# Substitutions in a minibinder for holo-[acyl-carrier-protein] synthase

The target was holo-[acyl-carrier-protein] synthase from Chlamydia.

Target sequence: MFGIGTDIIEIDRIRRAYHTYGDRFLNKIFTKGEQAYCFSKSDPYASLAVRFAAKEAVSKALGTGIGKSLKWKEIEISRGTQHPQVSVPESLLALLEVKRILLSMSHCREYATAVAIAEVTNSSK

Starting binder sequence: MSEEEKEELDELAREAIEDMKEYLETGKTKGISASELFFRVLELAAEVGNKELIKEADELFDN

Folding the sequences together gives this model.
């Protein structure tokens, strides 16, 4: 069985949250690797926003949401050669029988969006 | 900002905080996206002057 999830968010909400809460906001949501990558860009807020949307999209594709089963920083978005890469706890993937997660991200001037697909490891039905 | 407006902000923040608590417990929201709920809590907490509500919002983000 496949799961799919999407999310969209205004980039300015990320910018305002960072200006208001600083590192508390960043450290709750993003791994240190994600923060380092995003702030290497000339527009870090677009890169942060797509990763936020990606984490939401991934949580929806897995059917868990963000909470008890899957925390924000347990989802890590990184660069891949062809597509963004997603890391989540292996124990959760095993529990859900998910083989891999595919992710696509994009943004314009004002919005960031992501789509995630969770592929099953083995279909017994 | 009037006192009525401050009380209205407190009510909105309280409602958003309760909705966020439910989301963190169940993984589900009703009617809005989790992204919208998350930022609603942060944005309202930044506008209220109510120390108890600010503390409650902070506690939601500490884990």
């Amino acid at each position: 069985m496949f799961g799919i999830g999407t999310d969209i968010i205004e980039i300015d909400r990320i910018r305002r949250a960072y200006h208001t809460y600083g590192d508390r906001f960043l450290n709750k949501i993003f791994t240190k690797g994600e923060q380092a990558y995003c702030f290497s860009k000339s527009d870090p807020y677009a890169s942060l926003a797509v990763r936020f949307a990606a984490k939401e999209a991934v949580s929806k594709a897995l059917g868990t949401g963000i909470g008890k089963s899957l925390k924000w920083k347990e989802i890590e978005i990184s660069r891949g050669t062809q597509h963004p890469q997603v890391s989540v706890p292996e124990s959760l993937l095993a529990l859900l029988e998910v083989k891999r997660i595919l992710l696509s991200m994009s943004h314009c001037r004002e919005y960031a969006t992501a789509v995630a697909i969770a592929e099953v490891t083995n279909s017994s039905k | 900002m009037s006192e009525e407006e401050k009380e209205e902000l407190d009510e909105l923040a309280r409602e958003a905080i309760e909705d966020m608590k439910e989301y963190l417990e169940t993984g589900k929201t009703k009617g809005i996206s989790a992204s919208e709920l998350f930022f609603r809590v942060l944005e309202l907490a930044a506008e209220v002057g109510n120390k108890e509500l600010i503390k409650e919002a902070d506690e939601l983000f500490d884990n």

All structures and binding outcomes described here were predicted by computer, not measured.

## Phe61→Lys

The starting binder served as the first template, the best design so far against which a mutant was compared. Substituting Phe61→Lys in its third helix weakened predicted binding. Phe61 had rested against target Lys28, whereas the mutant could not be placed reliably on the target. Repulsion between the two lysines was one plausible cause.

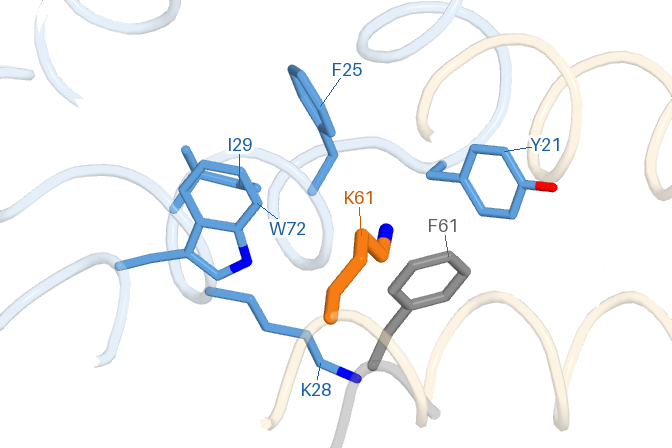
Phe61→Lys near target Lys28 and Trp72, with the old side chain in gray, the new one in orange and target residues in blue. These views use one predicted model apiece and draw its polar contacts as dashes; the text follows the consensus of the predictions, so the two can differ.

## Glu43→Asp and Phe61→Ile

With Glu43→Asp and Phe61→Ile together, predicted binding was weaker. In the template, Glu43 on helix 2 formed salt bridges with target Arg13 and Arg16, and Phe61 lay against target Lys28. Shrinking both side chains left the binding mode uncertain, and neither substitution could be blamed individually.

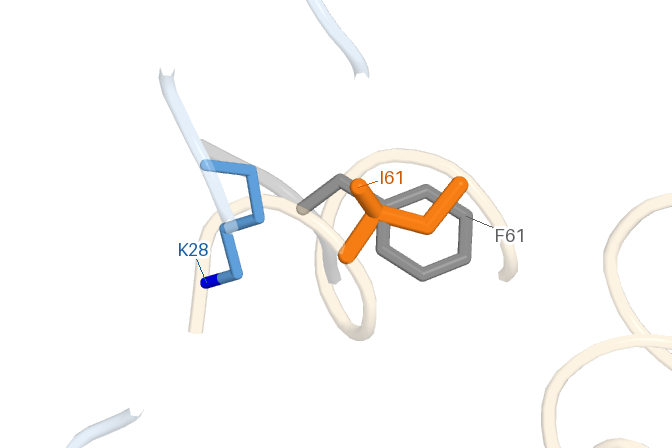
Phe61→Ile beside target Lys28.

## Phe39→Met and Asp58→Tyr

The pair Phe39→Met and Asp58→Tyr gave stronger predicted binding. On helix 2, Phe39 had touched target Ile9, Arg13, Ile14, Ala17, Phe25 and Phe52; methionine kept only Arg13 and the two rings. On helix 3, Asp58 had formed a salt bridge with target Arg24. Tyrosine instead lay against target Tyr21, Arg24 and Lys28, hydrogen-bonded to the backbone of Phe25, and bonded to Lys28 through its own backbone.

The broader contact at 58 or the flexibility at 39 may have helped. This mutant became the template.

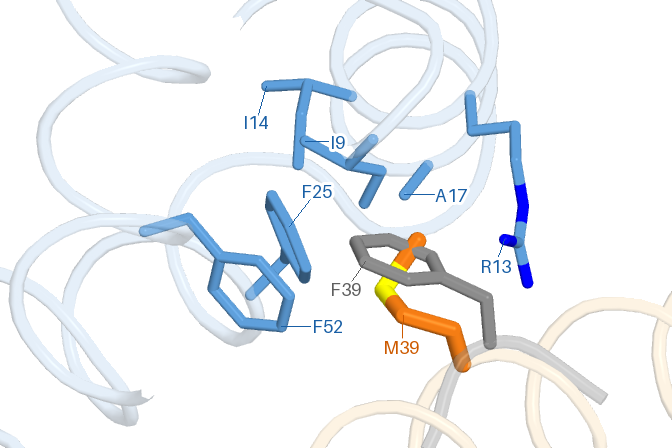
Phe39→Met among target Ile9, Arg13, Ile14, Ala17, Phe25 and Phe52.

## Phe38→Leu and Ile54→Phe

Predicted binding was essentially unchanged by Phe38→Leu with Ile54→Phe. Leu38, on helix 2, retained contact with target Ile29 and Trp72 and exchanged Lys28 for Phe52. Phe54, on helix 3, kept target Tyr21 and added Thr20. Both sites seemed to tolerate another hydrophobic shape, although opposing effects could have cancelled. The template was retained.

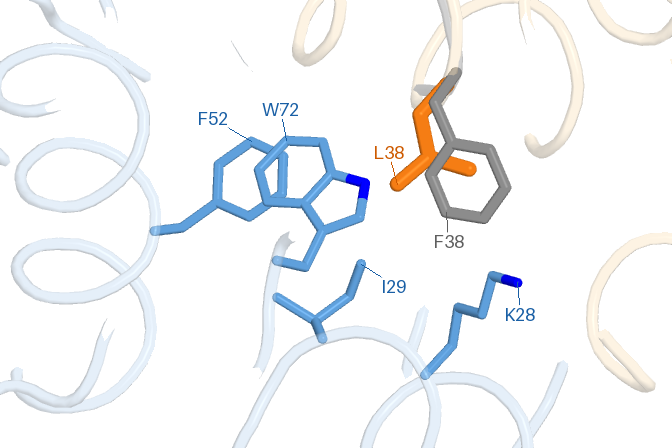
Phe38→Leu with target Lys28, Ile29, Phe52 and Trp72.

## Ser35→Phe and Phe61→Glu

Combining Ser35→Phe with Phe61→Glu made predicted binding much weaker. Ser35, on helix 2, had hydrogen-bonded to target Glu56 and Trp72, while Phe61 had leaned on target Lys28 and Trp72. No dependable arrangement emerged for the mutant. Replacing a small hydroxyl group with a bulky ring could have been costly, as could putting a charge at a packing position.

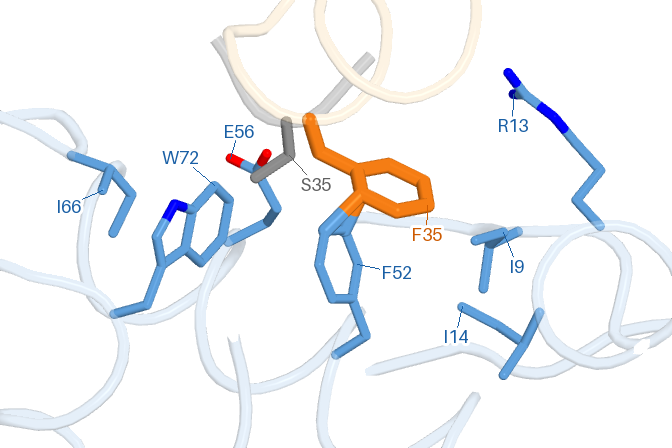
Ser35→Phe amid target residues including Phe52, Glu56, Ile66 and Trp72.

## Asp62→Ile

The Asp62→Ile mutant was predicted to bind more weakly. At the end of helix 3, either residue only grazed target Lys28, so local contacts explained little. Elsewhere, binder Ser33 lost touch with target Glu56, binder Ser35 lost its hydrogen bond to target Trp72, and binder Met39 traded target Phe25 for Ile14.

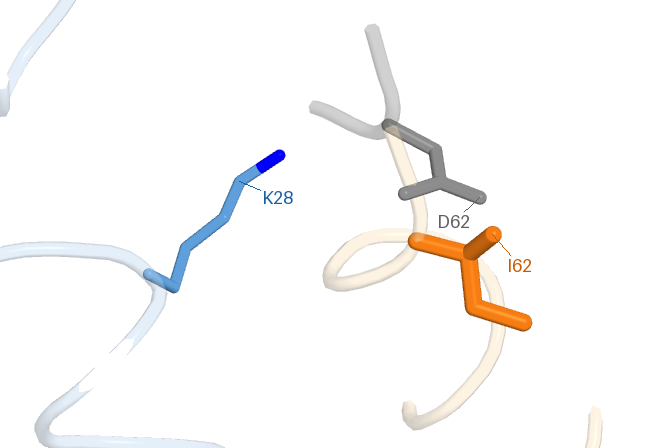
Asp62→Ile near target Lys28.

## Tyr58→Arg

Tyr58→Arg left predicted binding about the same. Arginine preserved the packing against target Tyr21 and made a backbone hydrogen bond with target Arg24, but gave up tyrosine's other contacts. Compensation may have come from binder Phe61 reaching target Phe25 and binder Asp62 pairing with target Arg24. Tyr58 stayed in the template.

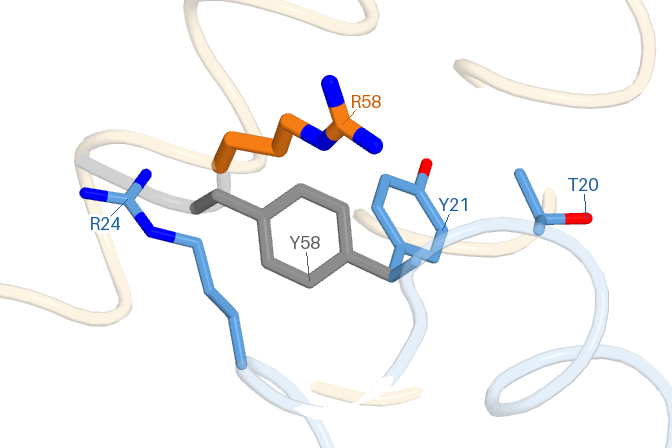
Tyr58→Arg beside target Thr20, Tyr21 and Arg24, with the old binder overlaid on the new pose.

## Met39→Phe and Tyr58→Glu

Weaker predicted binding followed Met39→Phe and Tyr58→Glu. Phenylalanine regained its wider contacts, including target Ile9, Ile14 and Ala17. Glutamate touched target Tyr21 and formed a salt bridge with Arg24, but lacked tyrosine's contacts with target Phe25 and Lys28. Binder Ser35 also switched its hydrogen bond from target Glu56 to Asp7. This near return to the starting chemistry suggested that extra contacts at 39 and an ion pair at 58 were worth less than the Met39 and Tyr58 combination.

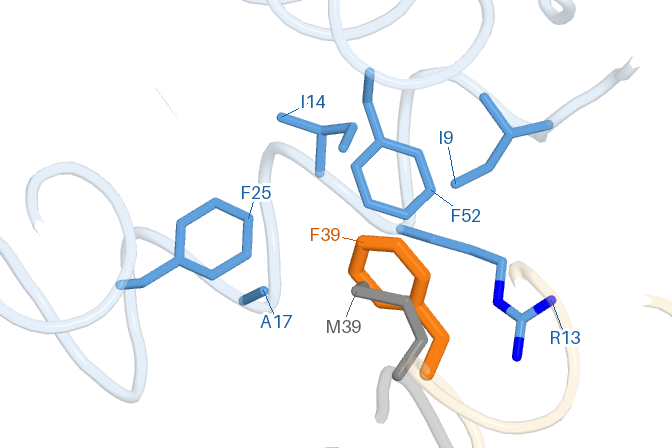
Met39→Phe among target Ile9, Arg13, Ile14, Ala17, Phe25 and Phe52.

## Met39→Trp and Ala46→Leu

When helix 2 carried Met39→Trp and Ala46→Leu, predicted binding was far weaker. Tryptophan reached the same target residues that phenylalanine had. Leu46 touched target Thr20 but lacked alanine's backbone hydrogen bond with Tyr21, and binder Ser35 lost its bond to target Trp72. Added bulk at either site may have kept the helix from seating closely.

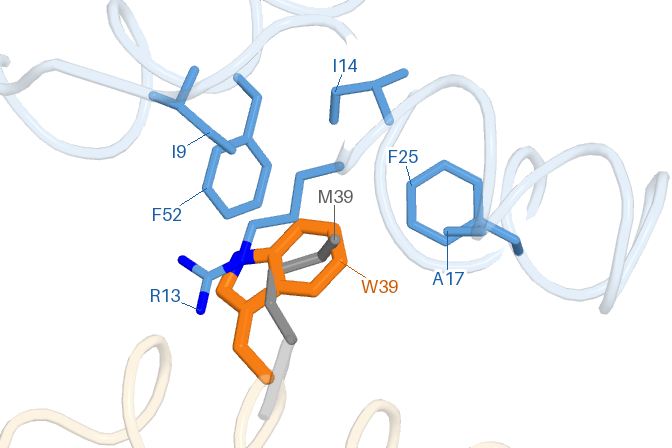
Met39→Trp with target residues including Arg13, Ile14, Phe25 and Phe52.

## Phe61→Arg

On its own, Phe61→Arg weakened predicted binding greatly. Arginine lay against target Lys28 and Trp72 just as phenylalanine had, so the contact partners did not account for the change. As with lysine at this position, the likely costs were a positive charge near Lys28 and the loss of nonpolar surface.

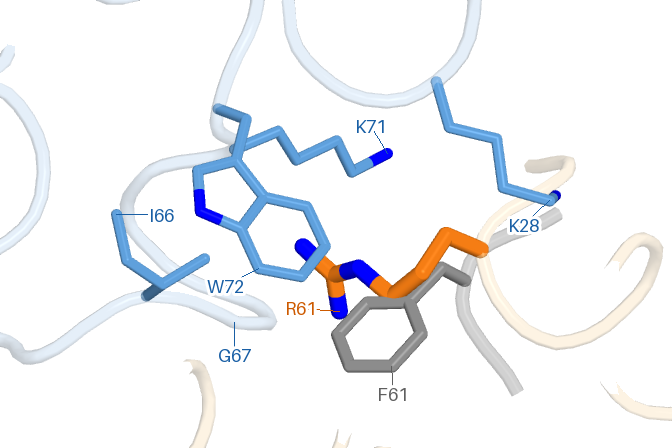
Phe61→Arg near target Lys28, Ile66, Gly67, Lys71 and Trp72.

## Phe61→Ile

The single substitution Phe61→Ile strengthened predicted binding. Where the ring had met target Lys28 and Trp72, isoleucine settled against Tyr21 and Arg24. Binder Ala57 also reached target Tyr21, and binder Asp62 formed a salt bridge with target Arg24. A compact nonpolar residue apparently let helix 3 fit this patch better.

The same substitution had fared poorly alongside Glu43→Asp in the starting binder, so its surroundings seemed to matter. Ile61 was carried forward.

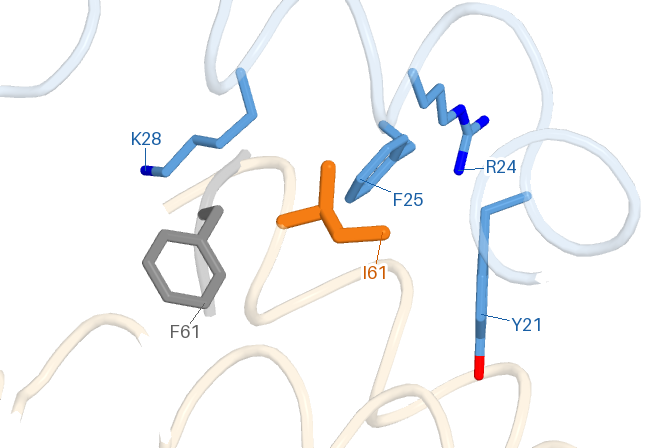
Phe61→Ile with target Tyr21, Arg24, Phe25 and Lys28, the old binder superimposed on the new pose.

## Ile61→Glu and Asn63→Arg

For the mutant bearing Ile61→Glu and Asn63→Arg, predicted binding was much weaker. Glu61 left target Tyr21 and Arg24 to touch Lys28 and hydrogen-bond to Trp72. At the binder's terminus, Asn63 had made a backbone hydrogen bond with target Lys28, whereas arginine found no lasting partner. Binder Asp62 gained a salt bridge with Lys28, but binder Phe38 and Ala57 lost their packing against target Trp72 and Tyr21, respectively. The new polar contacts probably did not repay these losses, though either substitution could have been responsible.

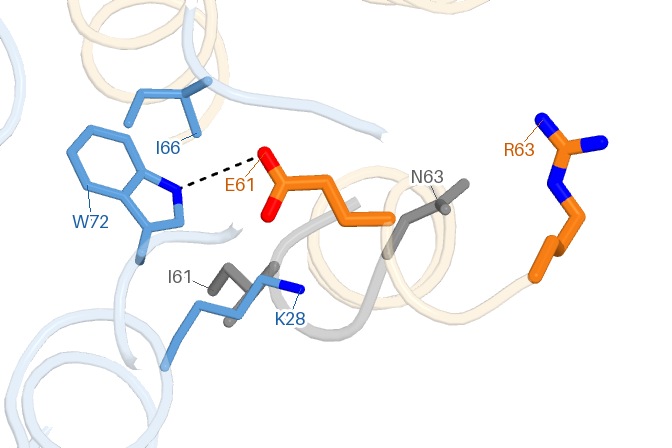
Ile61→Glu and Asn63→Arg near target Lys28, Ile66 and Trp72, with the old binder overlaid on the new pose.

## Glu43→Asp

Predicted binding grew stronger with Glu43→Asp. The shorter acid kept the salt bridge to target Arg13, perhaps drawing helix 2 into a better position. Binder Ala46 gained a backbone hydrogen bond with target Tyr21, and binder Ser35 met target Ile66. In exchange, Ser35 lost its packing against target Phe52 and its bond to Trp72, and binder Tyr23 lost its bond to the Ile66 backbone.

This mutant became the template. Asp43 and Ile61, unfavorable together in the starting binder, had thus each helped once Met39 and Tyr58 were present.

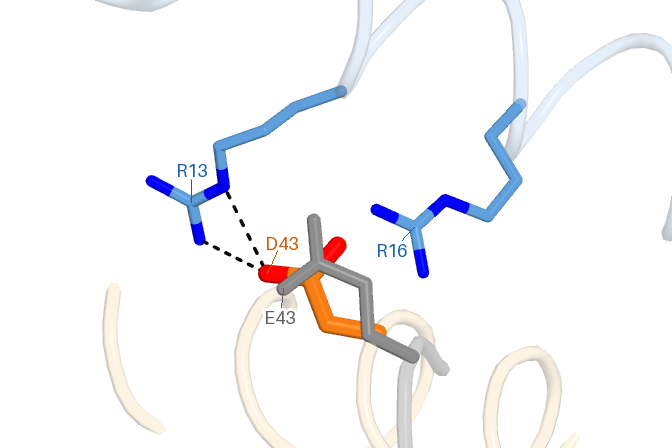
Glu43→Asp beside target Arg13 and Arg16.

## Leu9→Ile

Leu9→Ile, in helix 1, gave far weaker predicted binding. Neither residue made sustained contact with the target, and the small rearrangements around binder Ser35 and Met39 offered no clear explanation. The β-branched isoleucine, less suited to helices than leucine, may have disturbed the binder's own fold.

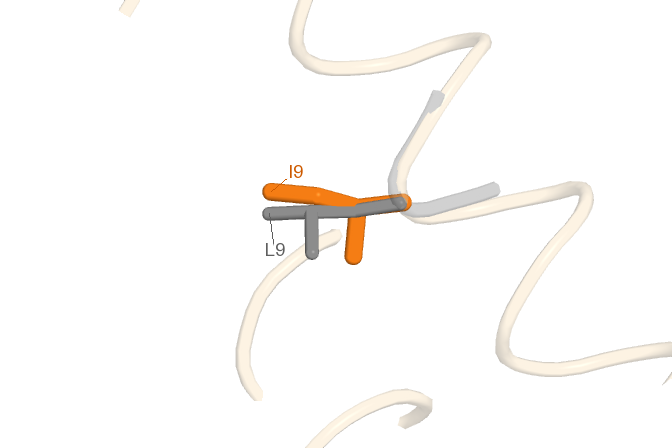
Leu9→Ile, with no target residue near enough to be shown.

## Leu60→Gly

After Leu60→Gly in helix 3, predicted binding was much weaker. Leucine had only brushed target Lys28, and glycine had no persistent contact. The binder shifted, however, and its Ser35, Ala46 and Ala57 lost their packing against target Ile66, Thr20 and Tyr21, respectively. Flexible glycine plausibly loosened a helix that positioned other interface residues.

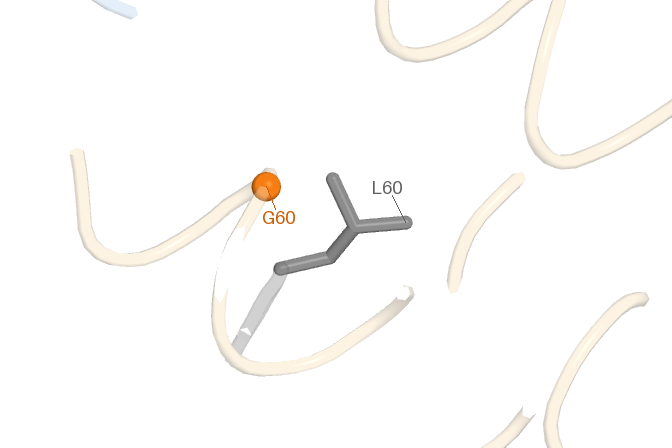
Leu60→Gly, with the old binder superimposed on the new pose and no target residue close enough to appear.

## Asp43→Ala

Asp43→Ala sharply weakened predicted binding. Alanine could not maintain the salt bridge to target Arg13 and found no other steady partner. The binder moved, and its Ala46 lost both the contact with target Thr20 and the backbone bond with Tyr21. The carboxylate therefore appeared to anchor this part of helix 2.

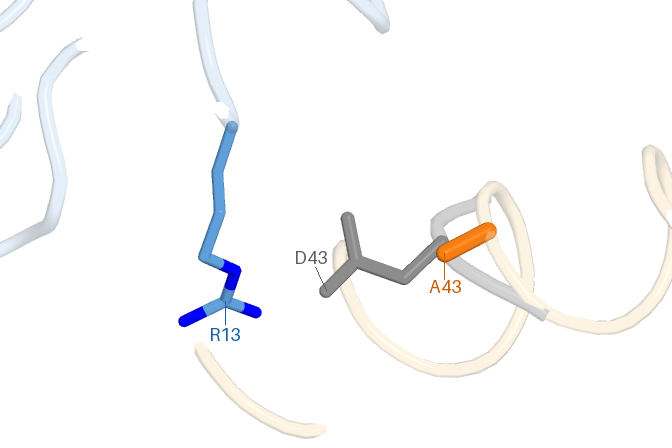
Asp43→Ala beside target Arg13.

## The final design

The best design was the template carrying Phe39→Met, Glu43→Asp, Asp58→Tyr and Phe61→Ile. Its predicted binding was far stronger than that of the starting binder, and its interface was modelled with confidence.

Final binder sequence: MSEEEKEELDELAREAIEDMKEYLETGKTKGISASELFMRVLDLAAEVGNKELIKEAYELIDN

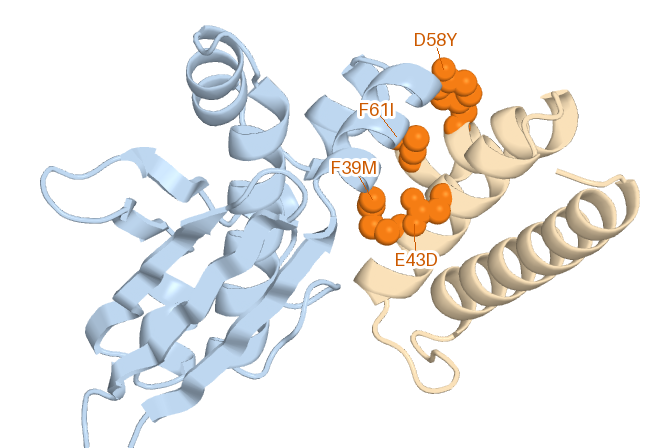
The whole final complex, with the target in pale blue, the binder in pale orange and the side chains that differ from the start as orange spheres.

## What the predictions favored

On binder helix 2, the predictions favored acids facing target Arg13, supplied by Glu36 and Asp43. In the later templates, aspartate at 43 was preferred to glutamate and strongly preferred to alanine. Nonpolar Met39 and Leu42 together covered the target's aromatic Tyr21, Phe25 and Phe52. Small residues completed this face, with Ser35 hydrogen-bonding to target Glu56 and Ala46 fitting against target Arg16 and Thr20.

On helix 3, they favored packing around target Tyr21 by binder Ile54, Ala57, Tyr58 and Ile61, flanked by a salt bridge from Asp62 to target Arg24. Position 58 accepted tyrosine or arginine, both large enough to pack there, while position 61 did best with a compact hydrophobic residue.

The predictions argued against charge at binder position 61, removal of the acid at 43, and isoleucine at 62. Bulky residues at 35 and 46 and aromatic rings at 39 were also suspect, although these were tested only in paired substitutions. Finally, they favored keeping binder Leu9 and Leu60, which made little or no contact with the target but probably supported the helices that did.